User: The target is carbonic anhydrase from Streptomyces tauricus: MPERLPLVLVCADPRVEPAGFLGIGTGEAGVLRNTGGWMDGRVIEDIVYLAVRLGVRTDVAIVHHTQCGTGLLADPAFCRSFADRTRGDDAERAVTDPAATVRRDVEKLLADPLMTSEVLASVSGYVLRLGTGLVETAAEPVAPASR

The starting design is a 76-residue minibinder: SPDRPQPLNNPPDDLRVGDRVEATAHLIDGEKLPLRAVVVERTPEAARVRILEEDRPKVAGKVVIHMEFSERLPSQ

This is the structural model for those sequences.
Amino acid sequence: MPERLPLVLVCADPRVEPAGFLGIGTGEAGVLRNTGGWMDGRVIEDIVYLAVRLGVRTDVAIVHHTQCGTGLLADPAFCRSFADRTRGDDAERAVTDPAATVRRDVEKLLADPLMTSEVLASVSGYVLRLGTGLVETAAEPVAPASR
Amino acid sequence: SPDRPQPLNNPPDDLRVGDRVEATAHLIDGEKLPLRAVVVERTPEAARVRILEEDRPKVAGKVVIHMEFSERLPSQ
Repeated sequence: MPERLPLVLVCADPRVEPAGFLGIGTGEAGVLRNTGGWMDGRVIEDIVYLAVRLGVRTDVAIVHHTQCGTGLLADPAFCRSFADRTRGDDAERAVTDPAATVRRDVEKLLADPLMTSEVLASVSGYVLRLGTGLVETAAEPVAPASR
Repeated sequence: SPDRPQPLNNPPDDLRVGDRVEATAHLIDGEKLPLRAVVVERTPEAARVRILEEDRPKVAGKVVIHMEFSERLPSQ
């Protein structure tokens, strides 16, 4: 059986620290960070690279958090304030309802044709409550369809 | 990370630091298993536990996302 690598995708927000809220230590999981903890093509490419390079399947946890600054990306006035400095997909990346957005990101990963059973062992989605440190399951771990 | 504190969901209101519990561990890969733990942090809004040493081998090398409270255990 191929070895499995835990991967955690979290927001770049410095208040979000997987070593703290999940208790993961050095070497126990890969950590990917971007604005919003957002599943996109760049994250997918990183997952594929790690799986292929290391000869592993991945268990991916996507964590969106409450009070996320990317919620401003859903405000057109805010987006106009820096329109020359973006690629134009900013509203799509807004984490305004972290339970809903993390479920959408779980489905996005599961639907990607690069997420074969040799690459992705499972994906799950969680909400981190910044005020308390509570971690709630929004999408239970699920394996990709056979392909 | 089994020797590090883990978040505990749905703790009873009167659960206190030092109390022993059984809780279901939810692992990143979807495995769920009962583990014994001790409360190491308690605020009105949150609790964290440390898995008892005798149960840590059951999750060695795995990532526990959180624990779900099941029951209180007798004091040692």

Where does it sit?

Expert: It covers a largely hydrophobic patch formed by target Pro6, Leu22, Ile24, Ala61 and Tyr126, and reaches the stretch from Thr132 to Thr137, which offers hydrogen-bonding partners. All structures and binding effects here are computed, not measured.

User: What does N9F+D29L do? Binder Asn9 hydrogen-bonds to the backbone of target Val135, while Asp29 grazes target Arg4, Asp59, Ser122 and Pro141.

Expert: This mutant scores far below the start, which remains the working design. It has no reliable modelled placement, so its contacts are unknown. Phenylalanine cannot make Asn9's side-chain hydrogen bond, but either substitution could be responsible.

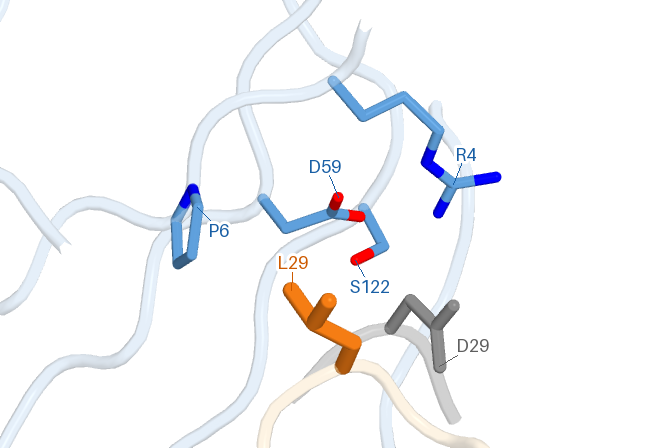
D29L is shown near target Arg4, Pro6, Asp59 and Ser122, with the old side chain gray, the new one orange and target residues blue. Only one of the repeated predictions is pictured each time, with dashes for its possible hydrogen bonds; only those that persist from model to model count as bonds in the text.

User: How about P5L+L27R? Binder Pro5 only brushes target Gly23, and Leu27 brushes target Pro141.

Expert: Predicted affinity is about the same, and the working design stays. Both new residues remain peripheral, which may explain the tolerance. Binder Arg4 trades its packing against target Gly23 for a salt bridge with target Glu28.

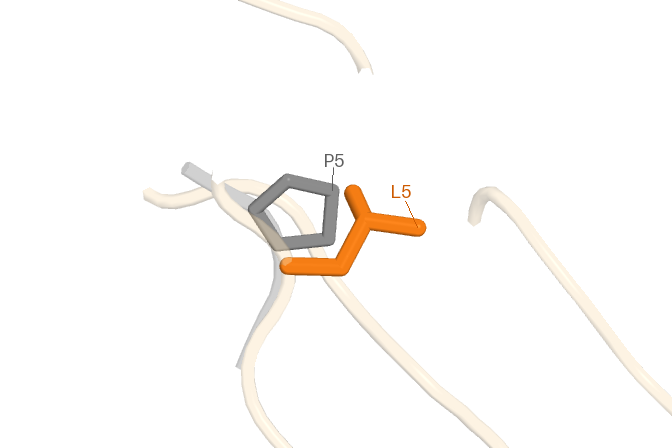
P5L is shown, with no target residue near enough to draw.

User: And S1N+N9L+A46N+I65W? Binder Ser1 and Asn9 hydrogen-bond to target Glu28 and Val135 respectively, Ala46 rests on target Thr132, and Ile65 lies against target Leu22 and Tyr126.

Expert: It is a much poorer predicted binder, with no dependable pose. Tryptophan may be too bulky, and the Asn9 side chain is again missing, but the four effects cannot be separated.

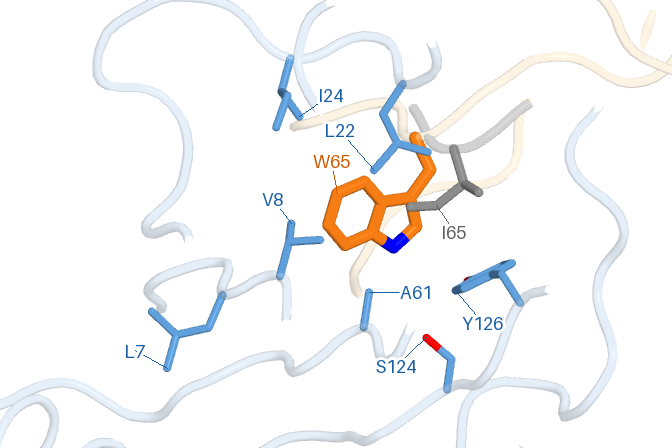
I65W is shown among target Leu22, Ile24, Ala61 and Tyr126.

User: What about I28L+D29Q+V63S+I65G? Binder Ile28 contacts target Pro6, Asp59 and Ala61, with Asp29 at the rim. Val63 covers target Pro6 and Ile24, and Ile65 covers target Leu22 and Tyr126.

Expert: Predicted affinity falls. Leu28 shifts to target Ala61 and Tyr126, Ser63 keeps only target Pro6, and binder His66 loses its hydrogen bond to target Thr137. Gln29 hydrogen-bonds to target Asp59, and Gly65 makes a backbone bond with target Gly23, but these probably cannot repay the lost hydrophobic packing.

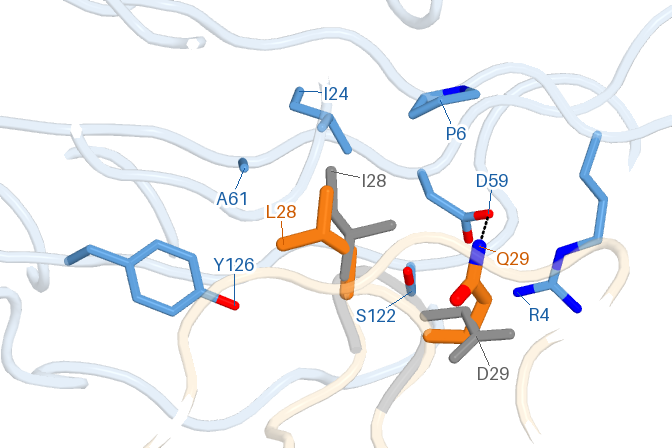
I28L and D29Q are shown with target Arg4, Pro6, Asp59, Ala61 and Tyr126.

User: What happens with Q6R+D29S+D55S+V63P? Binder Gln6 grazes target Leu22, Asp29 is peripheral, Asp55 has no lasting contact, and Val63 sits on target Pro6 and Ile24.

Expert: It scores about level with the working design and is not kept. Pro63 retains valine's partners and adds target Leu22, Arg6 meets target Gly23, and neither serine gains a contact. Binder Lys32 loses its salt bridge to target Glu140, so gains and losses may cancel.

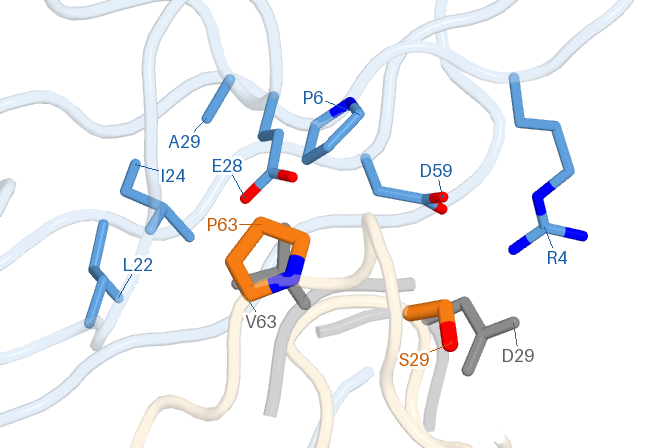
V63P and D29S are shown with target Pro6, Leu22, Ile24 and Asp59.

User: And R4E+H66E? Binder Arg4 leans on target Gly23, while His66 contacts target Val135 and hydrogen-bonds to target Thr137.

Expert: Predicted affinity falls sharply. Glu4 still meets target Gly23, and Glu66 keeps the hydrogen bond but loses the Val135 packing. The added negative charge may be unwelcome near target Glu28 and Glu136.

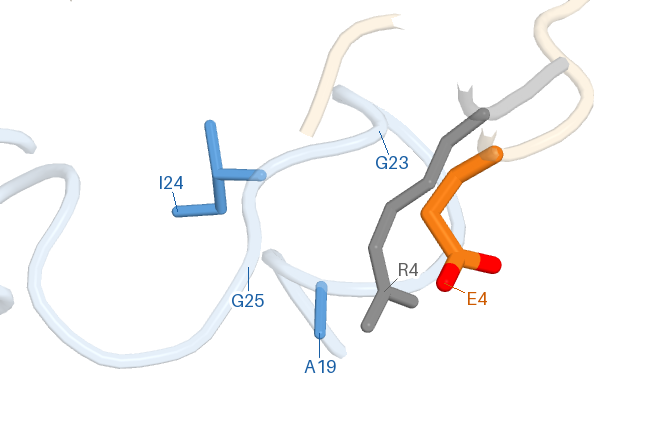
R4E is shown beside target Ala19, Gly23, Ile24 and Gly25.

User: What does D29N+I65V do? Binder Asp29 is at the rim, and Ile65 spans target Leu22 and Tyr126.

Expert: The mutant scores below the working design. Asn29 gains a backbone hydrogen bond to target Arg4, but Val65 reaches only target Tyr126. Valine is probably too short to span the patch.

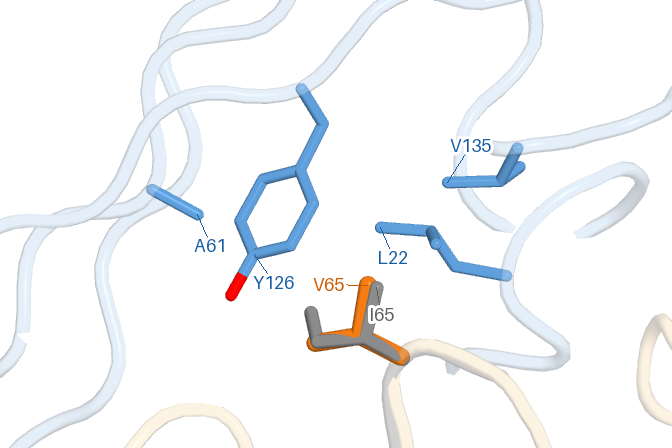
I65V is shown with target Leu22, Ala61, Tyr126 and Val135.

User: How about I28M+E45M? Binder Ile28 nestles against target Pro6, Asp59 and Ala61, and Glu45 against target Thr132.

Expert: It is a poorer predicted binder. Both methionines keep the same partners, so the contacts do not explain the drop.

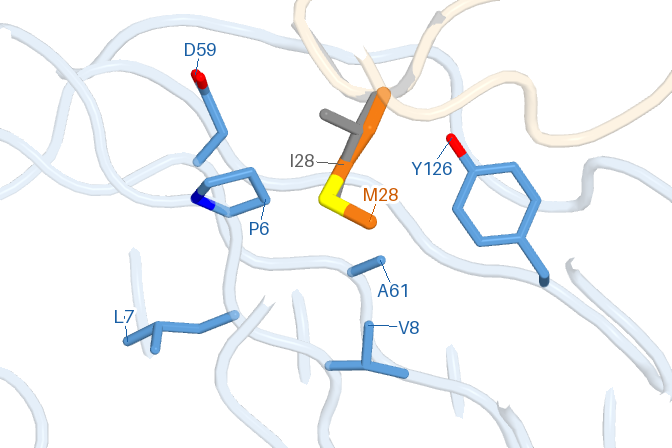
I28M is shown with target Pro6, Asp59 and Ala61.

User: And P7S+I65M? Binder Pro7 skims target Phe21, Gly133 and Val135, while Ile65 lies on target Leu22 and Tyr126.

Expert: Predicted affinity rises, and this becomes the working design. Met65 keeps both partners and adds target Ala61, Ser7 hydrogen-bonds to the backbone of target Gly133, and binder His66 now meets target Tyr126. The longer, flexible methionine plausibly fills the hydrophobic patch better, though serine may contribute.

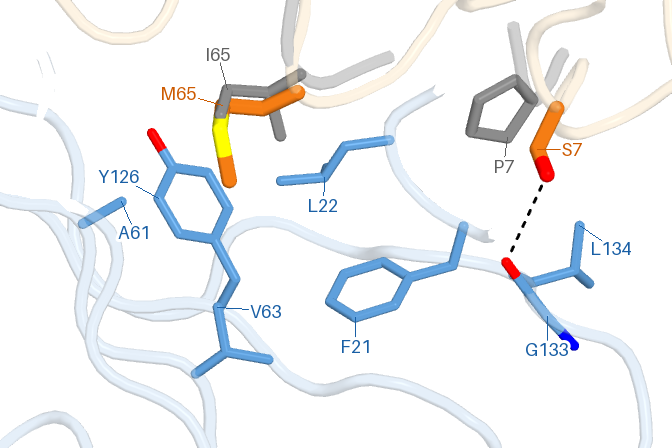
I65M and P7S are shown with target Leu22, Ala61, Tyr126 and Gly133.

User: What about Q6R+H66R? Binder Gln6 brushes target Leu22 and Gly23. His66 contacts target Tyr126 and Val135 and hydrogen-bonds to target Thr137.

Expert: It scores above the working design and replaces it. Arg6 lies against target Leu22 and hydrogen-bonds to the backbone of target Phe21 and Leu22. Arg66 contacts target Val135, bonds to its backbone and forms a salt bridge with target Glu136. Binder Ser7 moves its bond to target Thr132, and binder Arg48 loses one to target Gly20. Both arginines may help by donating hydrogen bonds to exposed backbone carbonyls.

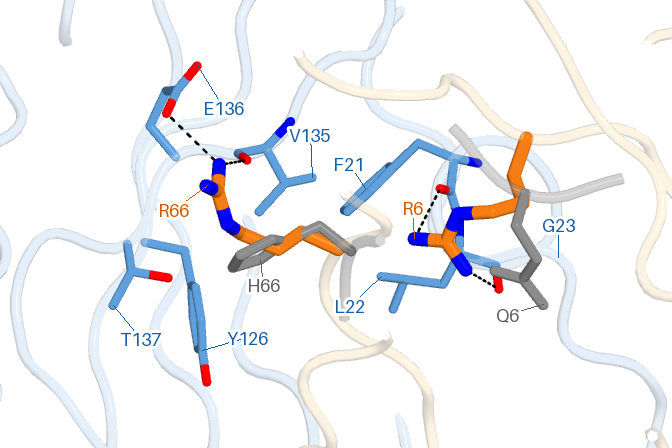
H66R and Q6R are shown with target Phe21, Leu22, Val135 and Glu136.

User: What happens with S7P+R66N+M67Y+L73I? Binder Ser7 bonds to target Thr132 and contacts target Gly133 and Leu134, and Arg66 engages target Val135 and Glu136. Binder Met67 and Leu73 have no lasting target contact.

Expert: This is a better predicted binder, and all four substitutions carry forward. Pro7 keeps the packing without the hydrogen bond. Asn66 retains both interactions with target Val135 and exchanges the salt bridge for a bond to target Thr137. Tyr67 and Ile73 stay off the interface. Binder Ala46 settles on target Thr132, while binder Asp29 comes near the like-charged target Asp59. A compact amide may suit this strand, but no substitution can be credited alone.

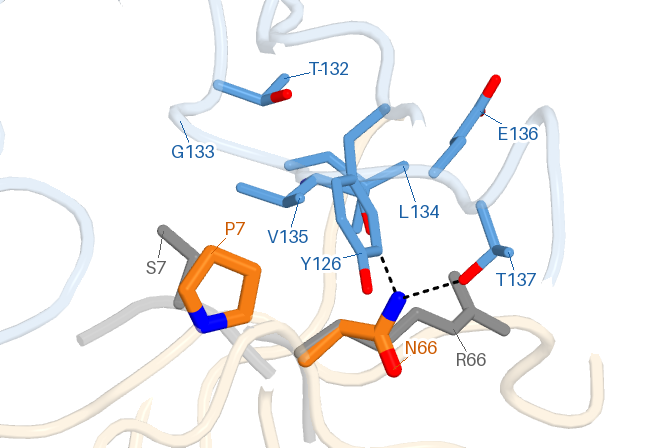
R66N and S7P are shown with target Gly133, Leu134, Val135 and Thr137.

User: And S1N+I28L+G30R+M65K? Binder Ser1 and Gly30 graze target Gly23 and Pro141 respectively. Ile28 sits on target Pro6, Asp59 and Ala61, and Met65 on target Leu22, Ala61 and Tyr126.

Expert: Predicted affinity falls steeply, and the binder adopts a different pose. Lys65 moves to target Thr132, Gly133 and Leu134, Leu28 contacts target Pro6 and Ile24, Arg30 forms a salt bridge with target Glu3, and Asn1 has no steady partner. The cost of burying lysine's charge in the hydrophobic patch may drive the rearrangement.

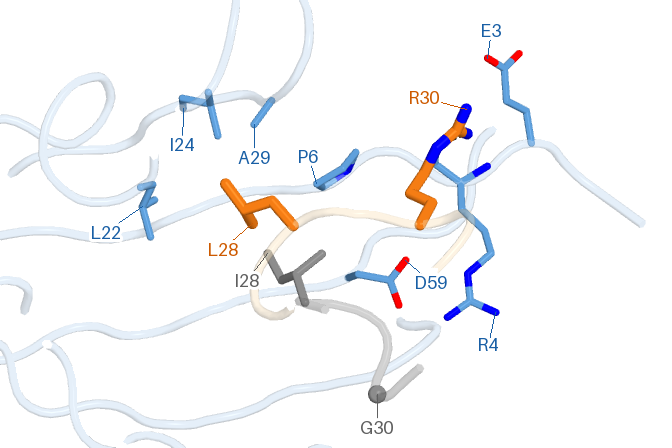
I28L and G30R are shown with target Glu3, Arg4, Pro6 and Ile24.

User: What does R6A+L8F do? Binder Arg6 bonds to the backbone of target Phe21 and Leu22, while Leu8 just reaches target Leu134.

Expert: It scores below the working design. Ala6 makes no lasting contact, Phe8 remains marginal, and binder Asn9 loses its packing against target Leu134. Removing arginine's hydrogen bonds and packing is the likelier cause.

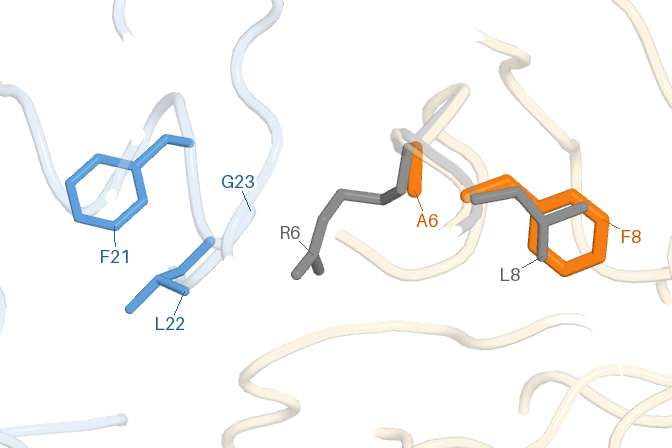
R6A and L8F are shown with target Phe21, Leu22 and Gly23.

User: How about R4E+G61S+V63G+N66I? Binder Arg4 skims target Ala19 and Gly20, and Gly61 skims target Glu28. Val63 covers target Pro6 and Ile24, and Asn66 bonds to target Val135 and Thr137.

Expert: The mutant is a far poorer predicted binder. Ile66 contacts target Tyr126, Val135 and Glu136 but loses the hydrogen bonds, and Gly63 hardly reaches valine's partners. Glu4 has no steady contact, and Ser61 stays marginal. The losses at binder positions 63 and 66 probably compound each other.

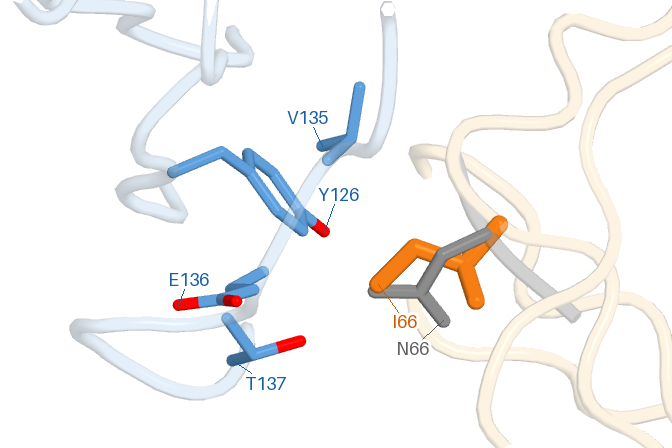
N66I is shown with target Tyr126, Val135, Glu136 and Thr137.

User: And S1T+R6D+I28Q+E45D? Binder Ser1 and Glu45 lightly touch target Gly23 and Thr132 respectively. Arg6 engages target Phe21 and Leu22, and Ile28 target Pro6, Asp59 and Ala61.

Expert: Predicted affinity falls. Thr1, Asp6 and Asp45 all lack steady contacts. Gln28 keeps isoleucine's partners and adds bonds to the backbone of target Leu7 and Asp59, apparently too little to offset losing Arg6 and placing a polar group on a hydrophobic surface.

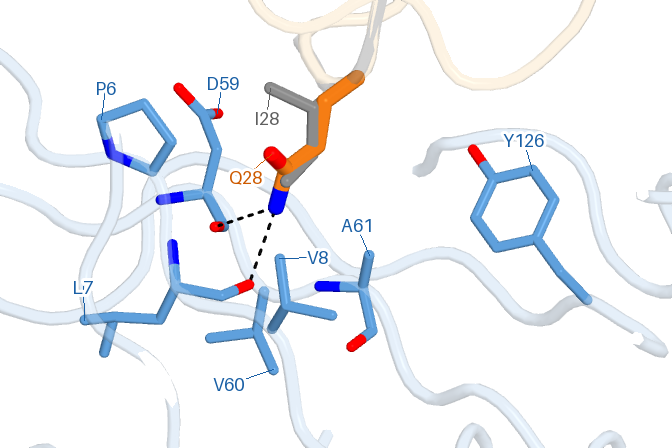
I28Q is shown with target Pro6, Leu7, Asp59 and Ala61.

User: What about P7A+G61S? Binder Pro7 rests on target Gly133 and Leu134, and Gly61 brushes target Glu28.

Expert: Predicted affinity is essentially unchanged, and the working design stays. Ala7 still meets target Leu134, and Ser61 remains peripheral. Both positions seem to tolerate these small residues.

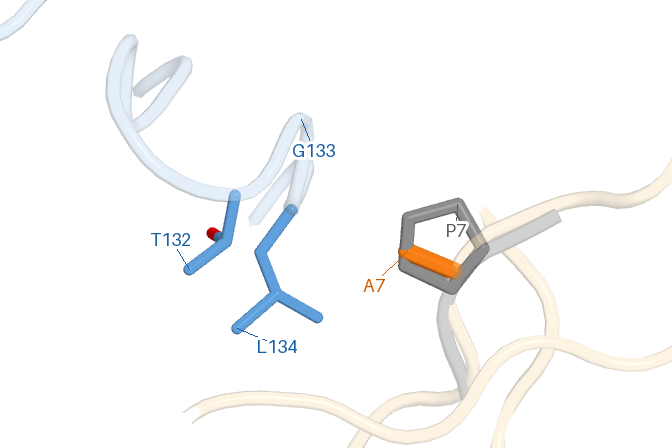
P7A is shown beside target Thr132, Gly133 and Leu134.

User: What happens with G30Y+N66I? Binder Gly30 grazes target Pro141, and Asn66 hydrogen-bonds to target Val135 and Thr137.

Expert: It scores far below the working design, and no trustworthy pose emerges. Isoleucine cannot supply asparagine's side-chain bonds, and tyrosine may crowd the rim or strain the binder's backbone, but there are no contacts to confirm either idea.

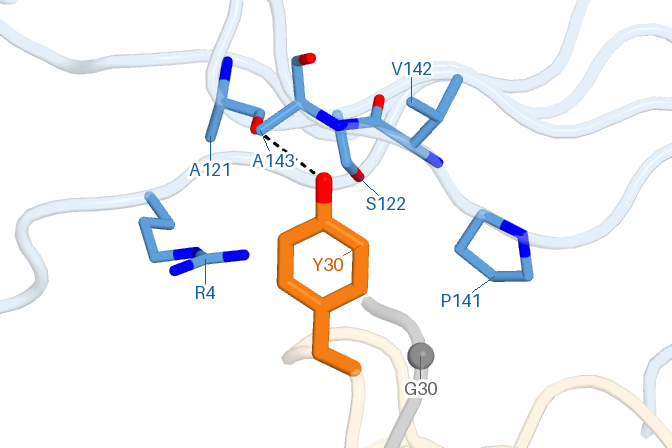
G30Y is shown near target Arg4, Ser122 and Pro141.

User: And R4F+I28H? Binder Arg4 skims target Ala19 and Gly20, while Ile28 lies against target Pro6, Asp59 and Ala61.

Expert: This is a poorer predicted binder. Phe4 only brushes target Gly20, and His28 loses target Ala61. A flat, polar ring probably fits here less well than isoleucine.

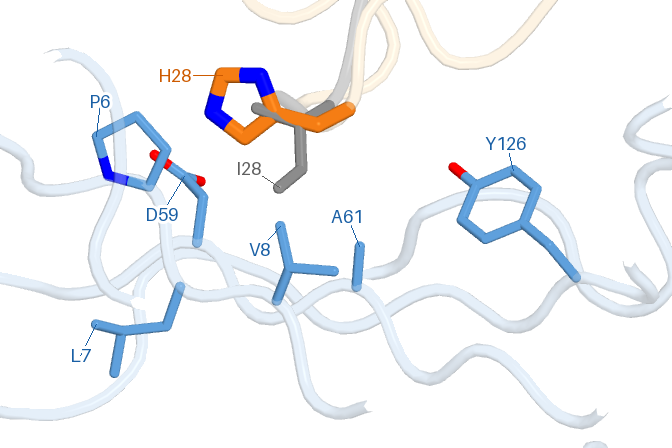
I28H is shown with target Pro6, Asp59, Ala61 and Tyr126.

User: Which design comes out best overall?

Expert: The one carrying Q6R+I65M+H66N+M67Y+L73I relative to the start, with binder Pro7 restored. It is a far better predicted binder than the start, and its interface is modelled with confidence.

Its sequence is: SPDRPRPLNNPPDDLRVGDRVEATAHLIDGEKLPLRAVVVERTPEAARVRILEEDRPKVAGKVVMNYEFSERIPSQ

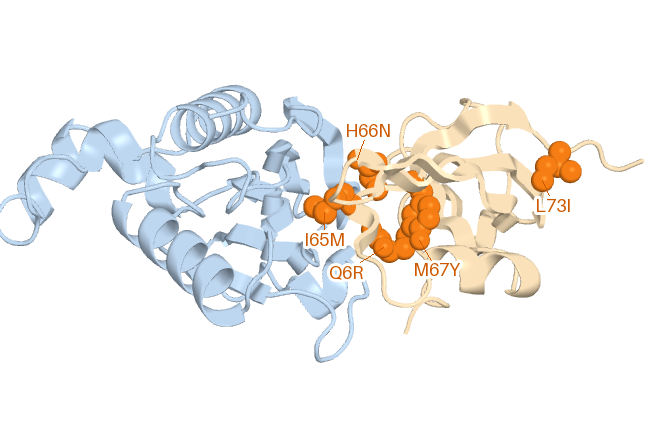
The final complex is shown with the target pale blue, the binder pale orange and the side chains that differ from the start as orange spheres.

User: What does this target want from a binder?

Expert: The predictions favor a hydrophobic center flanked by hydrogen bonds to the target's backbone, although every mutant combines substitutions, so individual roles are inferred. In the center, they favor isoleucine at binder position 28 against target Pro6, Asp59 and Ala61, a compact nonpolar residue such as valine or proline at 63 over target Pro6 and Ile24, and methionine at 65 across target Leu22, Ala61 and Tyr126.

On the flanks, they favor hydrogen-bond donors: binder Arg6 for target Phe21 and Leu22, Asn9 for target Val135, and Asn66 for target Val135 and Thr137, with arginine also accepted at 66. A small residue suffices at binder position 7.

In the binder, the predictions argue against short, very bulky or charged residues at 65, serine or glycine at 63, and hydrophobic replacements at 9 or 66. They also disfavor glutamate at 4 or 66, large residues at 30, and giving up Arg6 or Ile28.